# Side-chain changes in an antibody Fv against an actinomycete polyketide cyclase family protein

The target was an Actinomycetes protein of the polyketide cyclase / dehydrase and lipid transport family, or possibly one domain of it.

Target sequence: MLDLRCELDDAGVNAATSVRTLNGDGIVAWADSLAESFYGWDGLRSWQSLDHDLRIDATHDGRGHVSLRFAIRGPRGYEPEAWEASVVVTLDSGEDMRRLVAELTELVS

Starting antibody Fv: VH: QITLKESGPTLVKPTQTLTLTCTFSGFSLSTDGVYISWIRQPPGKALEWLALIRGGDNKENNPSLKSRLTVTKDTSKNQVVLTMTNMDPVDTATYYCARIHGSDILDYWGQGTLVTVSS VL: DIQMTQSPSSLSTSVGDRVTITCRASQGISDYLAWYQQKPGKAPKLLIYEASKLESGVASRFSGSGSGTDFTFTISSLQPEDVATYFCQQNYDYPATFGQGTKLEIK

The predicted pose of the binder on its target:
């Protein structure tokens, strides 16, 4: 198991949870598939950690931007009564996405 | 209604390869946070975890059996396939597939299939 | 691998009695422990997860407690339909491992 600490810090949102994963739950391969879809995709692409502590929802505007919604839940993400918090980050579909893949690769290796 | 069912041969000779199929309904592997796990139980003995797989091609095998196990999926058919090479009489067991939905807990199980490895 | 040692291996008691089964992990597993019921010829059924949380649809006479290495499963008042083998599972680290089981019978 590989445990991660995920912190959301944005205007008026401060939340953190522990994200339990089975060796990263394939987040690198998932993020790489987004970066490889440079010109875009239709609808929502999602990834979720094993215990539902973290979900990432990705959309592409077709104009070079990827919007990532990071949603965390705690203290146990799979529980119906778990609290939830989210922030949205917008990245350039090229360089920013490749940097994200590189950073995630270093994090789970 | 969530169901899982194991299918495949019930008798295998030593050294042969076992192929088992888990067919499930009531959910899809394309749903995030859902996995299929393979577990076996030798007669009268403890359960042993074998492998798991999820919709995003993420999979893990029990390290003690890693080189013998392959898990694949066909999401359109709601099937997961376990392949186990070089079978031996000690591998005689009931083989189950089960669903993981949050917390690595096995909330729904198939009925199991007994596989006997004998000459 | 994390070894799970269960006690007792078998138990025979009367309807209405309190049943206690213990499970010990070879290392700390926090509360990452589940309890299952298995009747002869059937697949296991999840009863308790996170050491103490009751799965939906499971009777309230079943309970669990503990954290770290020592865990307890309790049936507050044994019913005839509770005849089964019970076992624990750690899901703290892979490979997930199971206790050897406790066969519960009624006198």
């Amino acid at each position: 198991m590989l445990d991660l600490r995920c912190e959301l810090d944005d205007a008026g949102v401060n939340a953190a949870t522990s994200v339990r994963t089975l060796n990263g739950d394939g987040i690198v391969a998932w993020a790489d598939s987004l970066a490889e879809s440079f010109y875009g995709w239709d609808g929502l692409r999602s990834w979720q950690s094993l215990d539902h502590d973290l979900r990432i929802d990705a959309t592409h505007d077709g104009r070079g931007h990827v919007s990532l919604r990071f949603a965390i839940r705690g203290p146990r993400g799979y529980e119906p009564e778990a609290w939830e918090a989210s922030v949205v980050v917008t990245l350039d579909s090229g360089e920013d996405m490749r940097r994200l893949v590189a950073e995630l690769t270093e994090l789970v290796s | 209604q969530i169901t899982l069912k194991e299918s495949g041969p019930t008798l295998v000779k030593p050294t042969q390869t076992l192929t088992l199929t888990c067919t499930f309904s009531g959910f899809s592997l394309s749903t995030d946070g859902v996995y299929i796990s393979w577990i076996r139980q030798p007669p009268g003995k403890a359960l042993e975890w074998l492998a798991l797989i999820r919709g995003g091609d993420n999979k893990e095998n029990n390290p003690s059996l890693k080189s013998r196990l392959t898990v694949t999926k066909d999401t359109s058919k709601n099937q997961v396939v376990l392949t186990m090479t070089n079978m031996d009489p000690v591998d005689t067991a009931t083989y189950y597939c089960a669903r993981i939905h949050g917390s690595d807990i096995l909330d729904y199980w198939g009925q199991g299939t007994l596989v006997t490895v004998s000459s | 691998d994390i070894q799970m040692t269960q006690s007792p291996s078998s138990l025979s008691t009367s309807v209405g009695d309190r049943v206690t089964i213990t499970c010990r992990a070879s290392q700390g597993i926090s509360d990452y422990l589940a309890w299952y019921q298995q009747k002869p010829g059937k697949a296991p059924k999840l009863l308790i997860y996170e050491a103490s949380k009751l799965e939906s649809g499971v009777a309230s006479r079943f309970s669990g407690s503990g954290s770290g290495t020592d865990f307890t499963f309790t049936i507050s008042s044994l019913q005839p339909e509770d005849v089964a083998t019970y076992f624990c599972q750690q899901n703290y680290d892979y490979p997930a491992t199971f206790g050897q089981g406790t066969k519960l019978e009624i006198k």

All structures and binding effects described here were predicted computationally, and none is an experimental finding. Residues are numbered sequentially along each chain, not by an antibody scheme. Binder residues are marked heavy or light, and all others belong to the target.

The starting design sat mainly against loops of the target. From CDR-H2, heavy Arg54 formed a salt bridge with Asp25, while heavy Leu52 lay against Leu22. Heavy Tyr35 and heavy Asp104 both touched Leu50, and the latter also paired with Arg20. The rest of CDR-H3 reached Asp51, His52 and Tyr78. The light chain met Arg76, Tyr78 and Glu79 with CDR-L2 and nearby residues, and Met1, Arg20 and Leu22 with CDR-L3. Each trial was compared with the reference, meaning the best design up to that point.

Trial 1. Heavy Y35W, in CDR-H1, appeared to leave predicted affinity for the target lower. The tyrosine had rested against Leu50, whereas the tryptophan variant could not be placed reliably. The larger ring may have been too bulky for the site, though no contacts were available to confirm this. The tyrosine was kept.

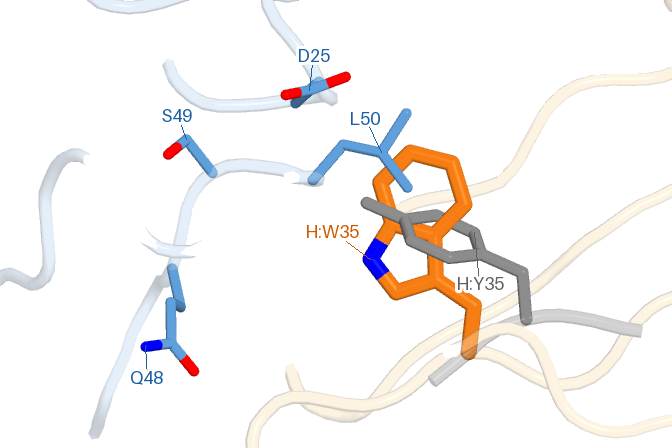
Heavy Y35W, with the old side chain in gray, the new one in orange, and target Asp25, Gln48, Ser49 and Leu50 in blue. Dashes in these pictures mark polar contacts in a single prediction; the text counts only contacts that most of the models share.

Trial 2. The computed outcome of light Y94I, in CDR-L3, was no real change in binding. The tyrosine had touched both Met1 and Leu22, and isoleucine retained only Leu22. Elsewhere, heavy Asp32 came against Gln48. An aliphatic side chain seemed an adequate partner for the target leucine, but it offered no advantage and was not adopted.

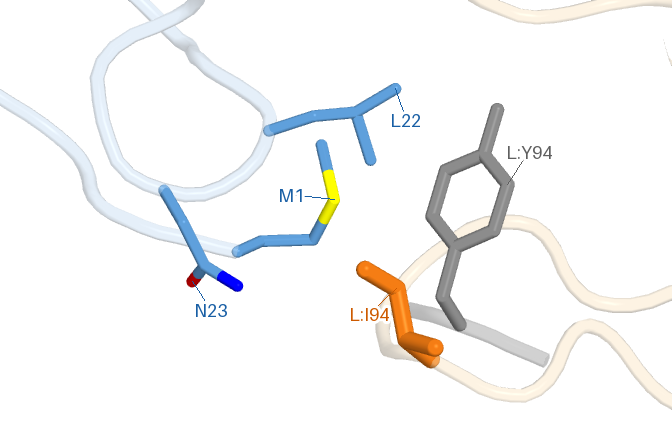
Light Y94I beside target Met1, Leu22 and Asn23.

Trial 3. As a result of heavy G102D, in CDR-H3, predicted affinity decreased. The glycine had only grazed Leu50, Asp51, His52 and Tyr78, and the aspartate variant gave no dependable bound structure. A carboxylate here could have been repelled by Asp51, or stripped of water without gaining a partner, but both explanations remained conjecture. The reference stood.

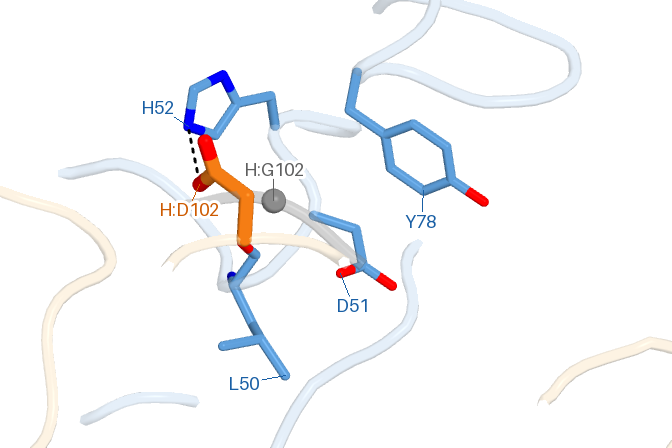
Heavy G102D among target Leu50, Asp51, His52 and Tyr78.

Trial 4. Carrying light K53N in CDR-L2, the binder was expected to attach with equal firmness. The lysine had lain along Glu79 and formed a salt bridge with it, while the shorter, neutral asparagine scarcely reached that residue. The ion pair apparently contributed little net energy, as is common when water competes for both charges. The change was set aside.

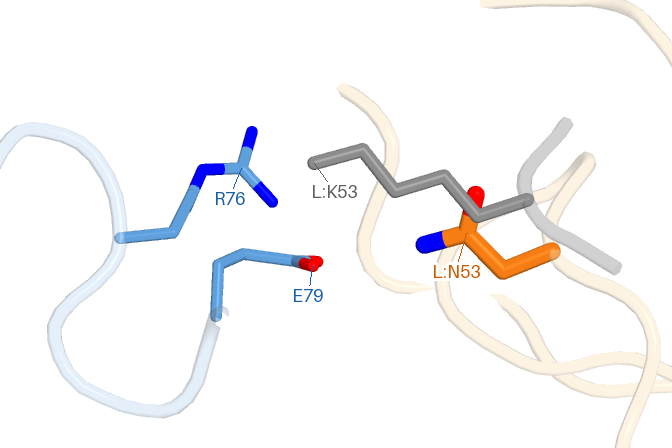
Light K53N with target Arg76 and Glu79.

Trial 5. The binder bearing the framework change light Y49M was predicted to engage the target about as tightly as the reference did. The tyrosine had contacted Tyr78 and Glu79 and made a hydrogen bond to the latter, but methionine made no lasting contact. Together with the preceding trial, this suggested that contacts to Glu79 were individually dispensable. The tyrosine stayed.

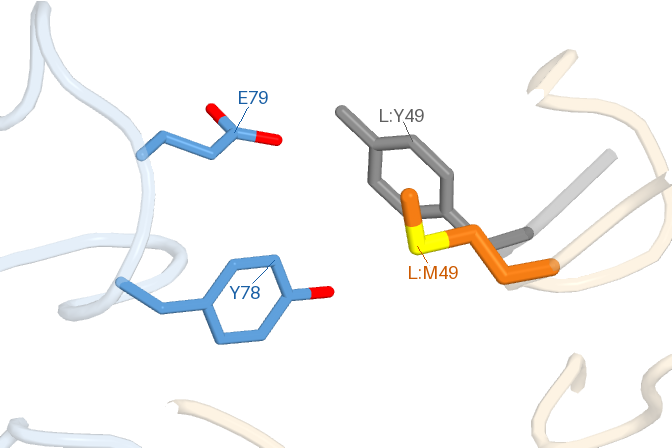
Light Y49M near target Tyr78 and Glu79.

Trial 6. For light E50Q, in CDR-L2, the conclusion was that modelled binding improved. The glutamate had formed a salt bridge with Arg76, but it also lay close to the negative charge of Glu79. Glutamine gave up the salt bridge and the packing against Tyr78, yet still touched Arg76 and hydrogen-bonded to Tyr78. Elsewhere, heavy Ser103 gained a hydrogen bond to Asp51, and heavy Asp104 lost touch with Leu50. Relief of repulsion probably outweighed the lost ion pair. This variant became the reference.

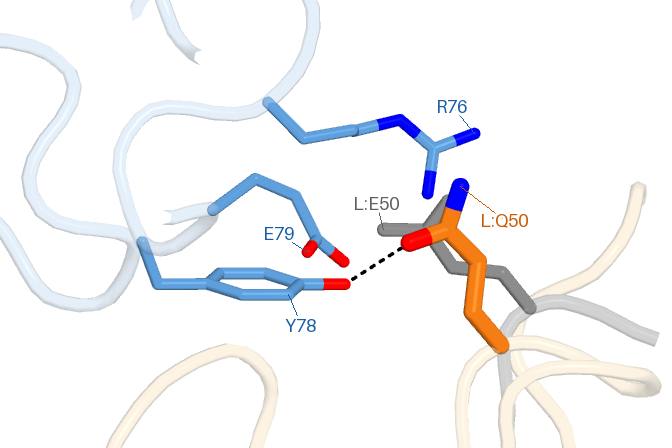
Light E50Q with target Arg76, Tyr78 and Glu79.

Trial 7. Light Y94V seemed to leave computed affinity where it was. In the current reference the tyrosine lay against Leu22, whereas the small valine only brushed Leu22 and Met1. Heavy Glu60 also lost contact with Leu22, and heavy Ser103 lost its new hydrogen bond. As with isoleucine, the aromatic ring appeared unnecessary, but the change was not retained.

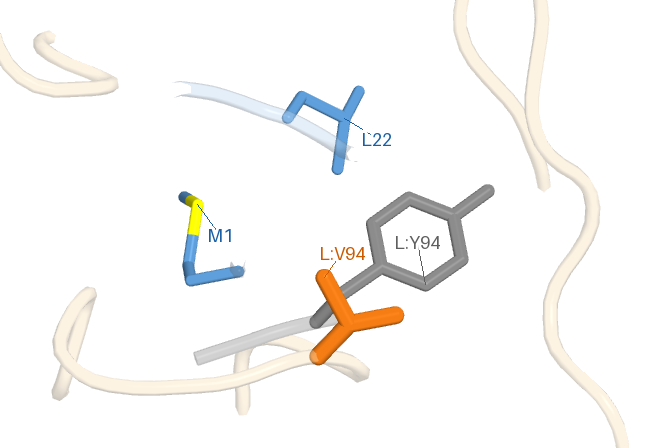
Light Y94V beside target Met1 and Leu22.

Trial 8. The predicted outcome of heavy N58D, in CDR-H2, was no appreciable change in binding. The asparagine had leaned on Asp25, while aspartate made only glancing contact with Asp25 and Gly26. Heavy Asp104 regained its salt bridge with Arg20, and heavy Ser103 lost a hydrogen bond to Asp51. The new carboxylate may have stayed far enough from Asp25 to escape a penalty. The asparagine remained.

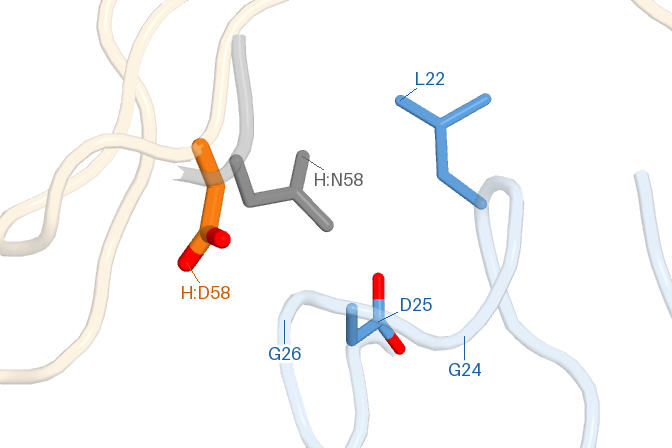
Heavy N58D near target Leu22, Gly24, Asp25 and Gly26.

Trial 9. Following light Q50N, predicted affinity held. The shorter amide kept the hydrogen bond to Tyr78 but no longer rested on Arg76. Heavy Asp32 picked up contacts with Trp47 and Gln48, while heavy Ser103 again lost a bond to Asp51. The similar showing of the two amides suggested that neutrality and hydrogen bonding mattered more here than length. Glutamine was carried forward.

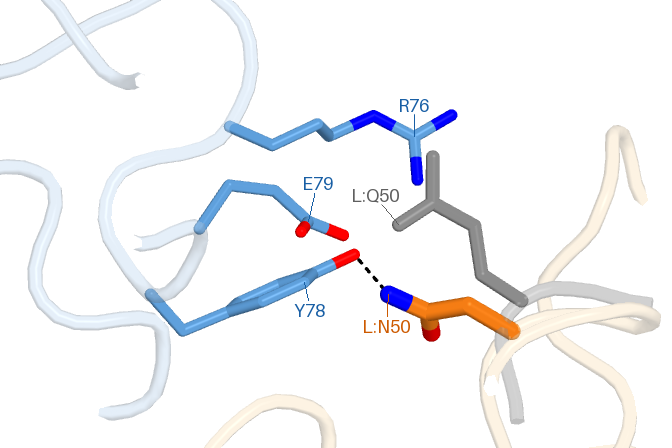
Light Q50N with target Arg76, Tyr78 and Glu79.

Trial 10. Carrying heavy G56N in CDR-H2, the binder was predicted to attach more firmly. The glycine had made no persistent contact. Asparagine settled against Gly26 and formed hydrogen bonds to the backbone of Asp25 and Gly26. A neutral amide suits an exposed stretch of main chain, and here it probably added grip without bringing another charge near Asp25. The change joined light E50Q in the reference.

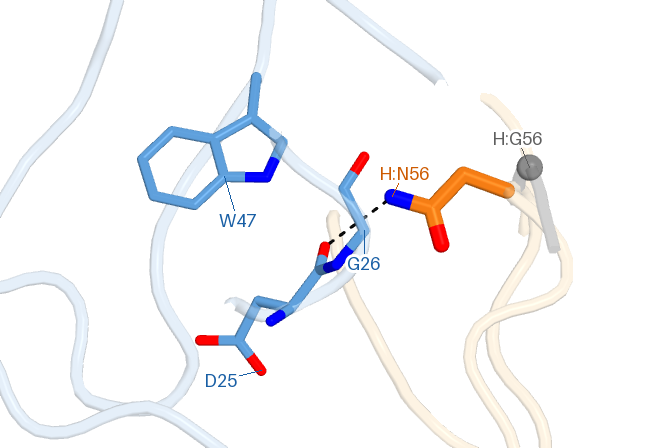
Heavy G56N beside target Asp25, Gly26 and Trp47.

Trial 11. The binder bearing heavy R54T, also in CDR-H2, was computed to engage the target far less tightly than the reference did. Arginine had lain against Asp25, paired with its charge, and hydrogen-bonded to the backbone of both Asp25 and Gln48. Threonine did none of this and merely skimmed Leu22. The bond from light Gln50 to Tyr78 disappeared too. The long, positive side chain appeared to anchor the binder to two target segments at once, and it was kept.

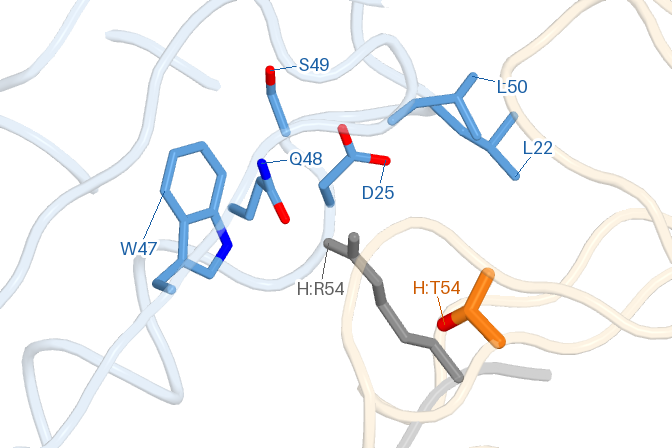
Heavy R54T with target Leu22, Asp25, Trp47, Gln48, Ser49 and Leu50.

Trial 12. The verdict on heavy G102H was that predicted binding improved. Where glycine had hardly met the target, histidine packed against His52 and Tyr78. Heavy His101 gained a backbone hydrogen bond to His52, and heavy Asp104 made a contact with Met1 as light Tyr94 lost one. A flat, largely neutral ring plausibly suited these aromatic neighbours in a way that the earlier aspartate had not. The histidine entered the reference.

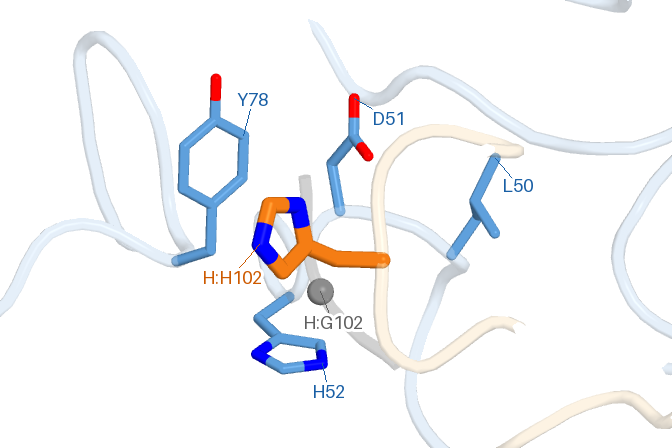
Heavy G102H among target Leu50, Asp51, His52 and Tyr78.

Trial 13. Heavy N58D, tried again in the current reference, appeared to leave predicted affinity far lower. By now the asparagine was more closely engaged, touching Asp25 and Gly26 and hydrogen-bonding to the backbone of Leu22. Aspartate kept the packing but lost the bond, and it set a negative charge close to Asp25. A closer fit may thus have made a once tolerated charge costly. Heavy G56N and heavy G102H had both been added since trial 8, so the difference could not be assigned to either alone. The change was rejected.

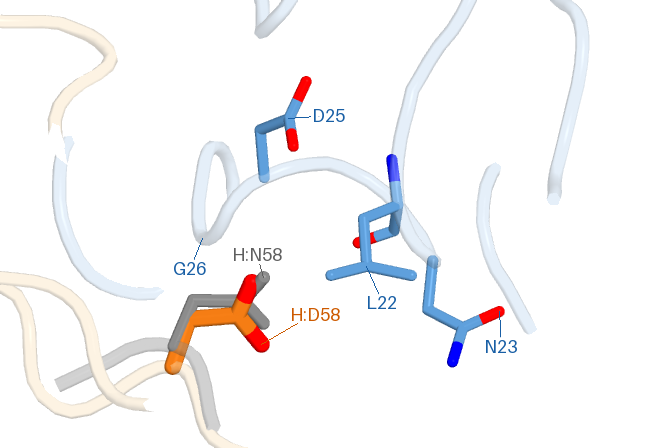
Heavy N58D near target Leu22, Asn23, Asp25 and Gly26.

Trial 14. The modelled outcome of light N91S, in CDR-L3, was essentially unchanged binding. Both residues hydrogen-bonded to Arg20 through their own backbone, which probably explained why one small polar side chain could stand in for another. The reference was left as it was.

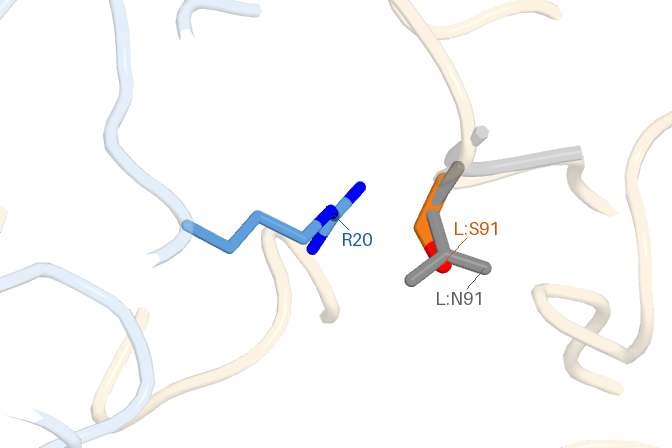
Light N91S with target Arg20.

Trial 15. As a result of heavy D104L, in CDR-H3, computed affinity increased. In this reference the aspartate touched only Met1 and lacked the salt bridge to Arg20 seen at the start. Leucine packed against both Met1 and Leu50, and heavy Glu60 came against Leu22. The likely benefit was the exchange of an unpaired charge for a hydrocarbon between two nonpolar side chains. The change was carried forward.

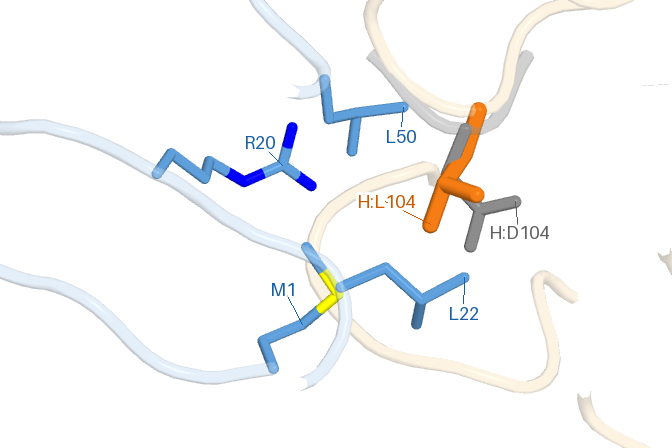
Heavy D104L among target Met1, Arg20, Leu22 and Leu50.

Trial 16. Carrying heavy H101L in CDR-H3, the binder was expected to attach about as firmly as before. Leucine lost the histidine's packing against His52 but preserved the backbone hydrogen bond to it, so the ring seemed to add little. The change was not adopted.

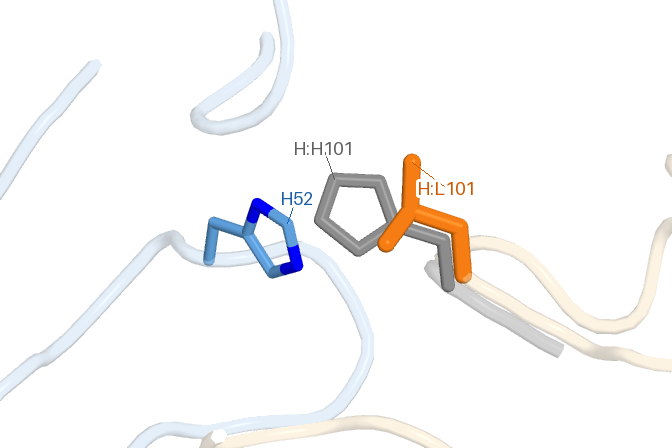
Heavy H101L beside target His52.

The best design in the series was that of trial 15, which combined light E50Q with heavy G56N, G102H and D104L. It was predicted to bind far better than the starting design, and its interface was modelled with confidence.

Final sequence: VH: QITLKESGPTLVKPTQTLTLTCTFSGFSLSTDGVYISWIRQPPGKALEWLALIRGNDNKENNPSLKSRLTVTKDTSKNQVVLTMTNMDPVDTATYYCARIHHSLILDYWGQGTLVTVSS VL: DIQMTQSPSSLSTSVGDRVTITCRASQGISDYLAWYQQKPGKAPKLLIYQASKLESGVASRFSGSGSGTDFTFTISSLQPEDVATYFCQQNYDYPATFGQGTKLEIK

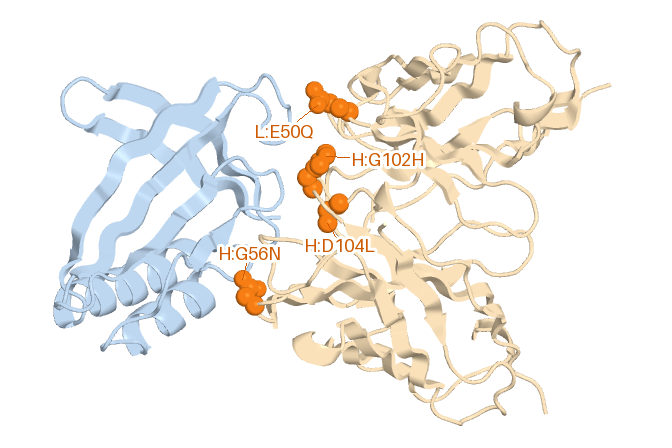
The whole final complex, with the target in pale blue, the binder in pale orange, and the side chains that differ from the start as orange spheres.

The predictions favored a polar grip by CDR-H2 on the target loop around Asp25 and Gly26. This called for arginine at heavy 54, reaching the backbone of Asp25 and Gln48, with neutral asparagines at heavy 56 and 58 bonding to the main chain. Around Leu50 they favored packing: tyrosine at heavy 35, leucine at heavy 104 against Met1 and Leu50, and histidine at heavy 102 against His52 and Tyr78. At light 50, amid the mixed charges of Arg76 and Glu79, they preferred a neutral amide able to bond to Tyr78. Light 49, 53, 91 and 94 and heavy 101 tolerated the replacements tried.

The predictions weighed against threonine in place of the arginine at heavy 54 and against tryptophan at heavy 35. Their most recurrent warning concerned acidic side chains near the target's own carboxylates or nonpolar patches. Neutral residues fared better at light 50, at heavy 102 and 104, and, once that position was closely engaged, at heavy 58.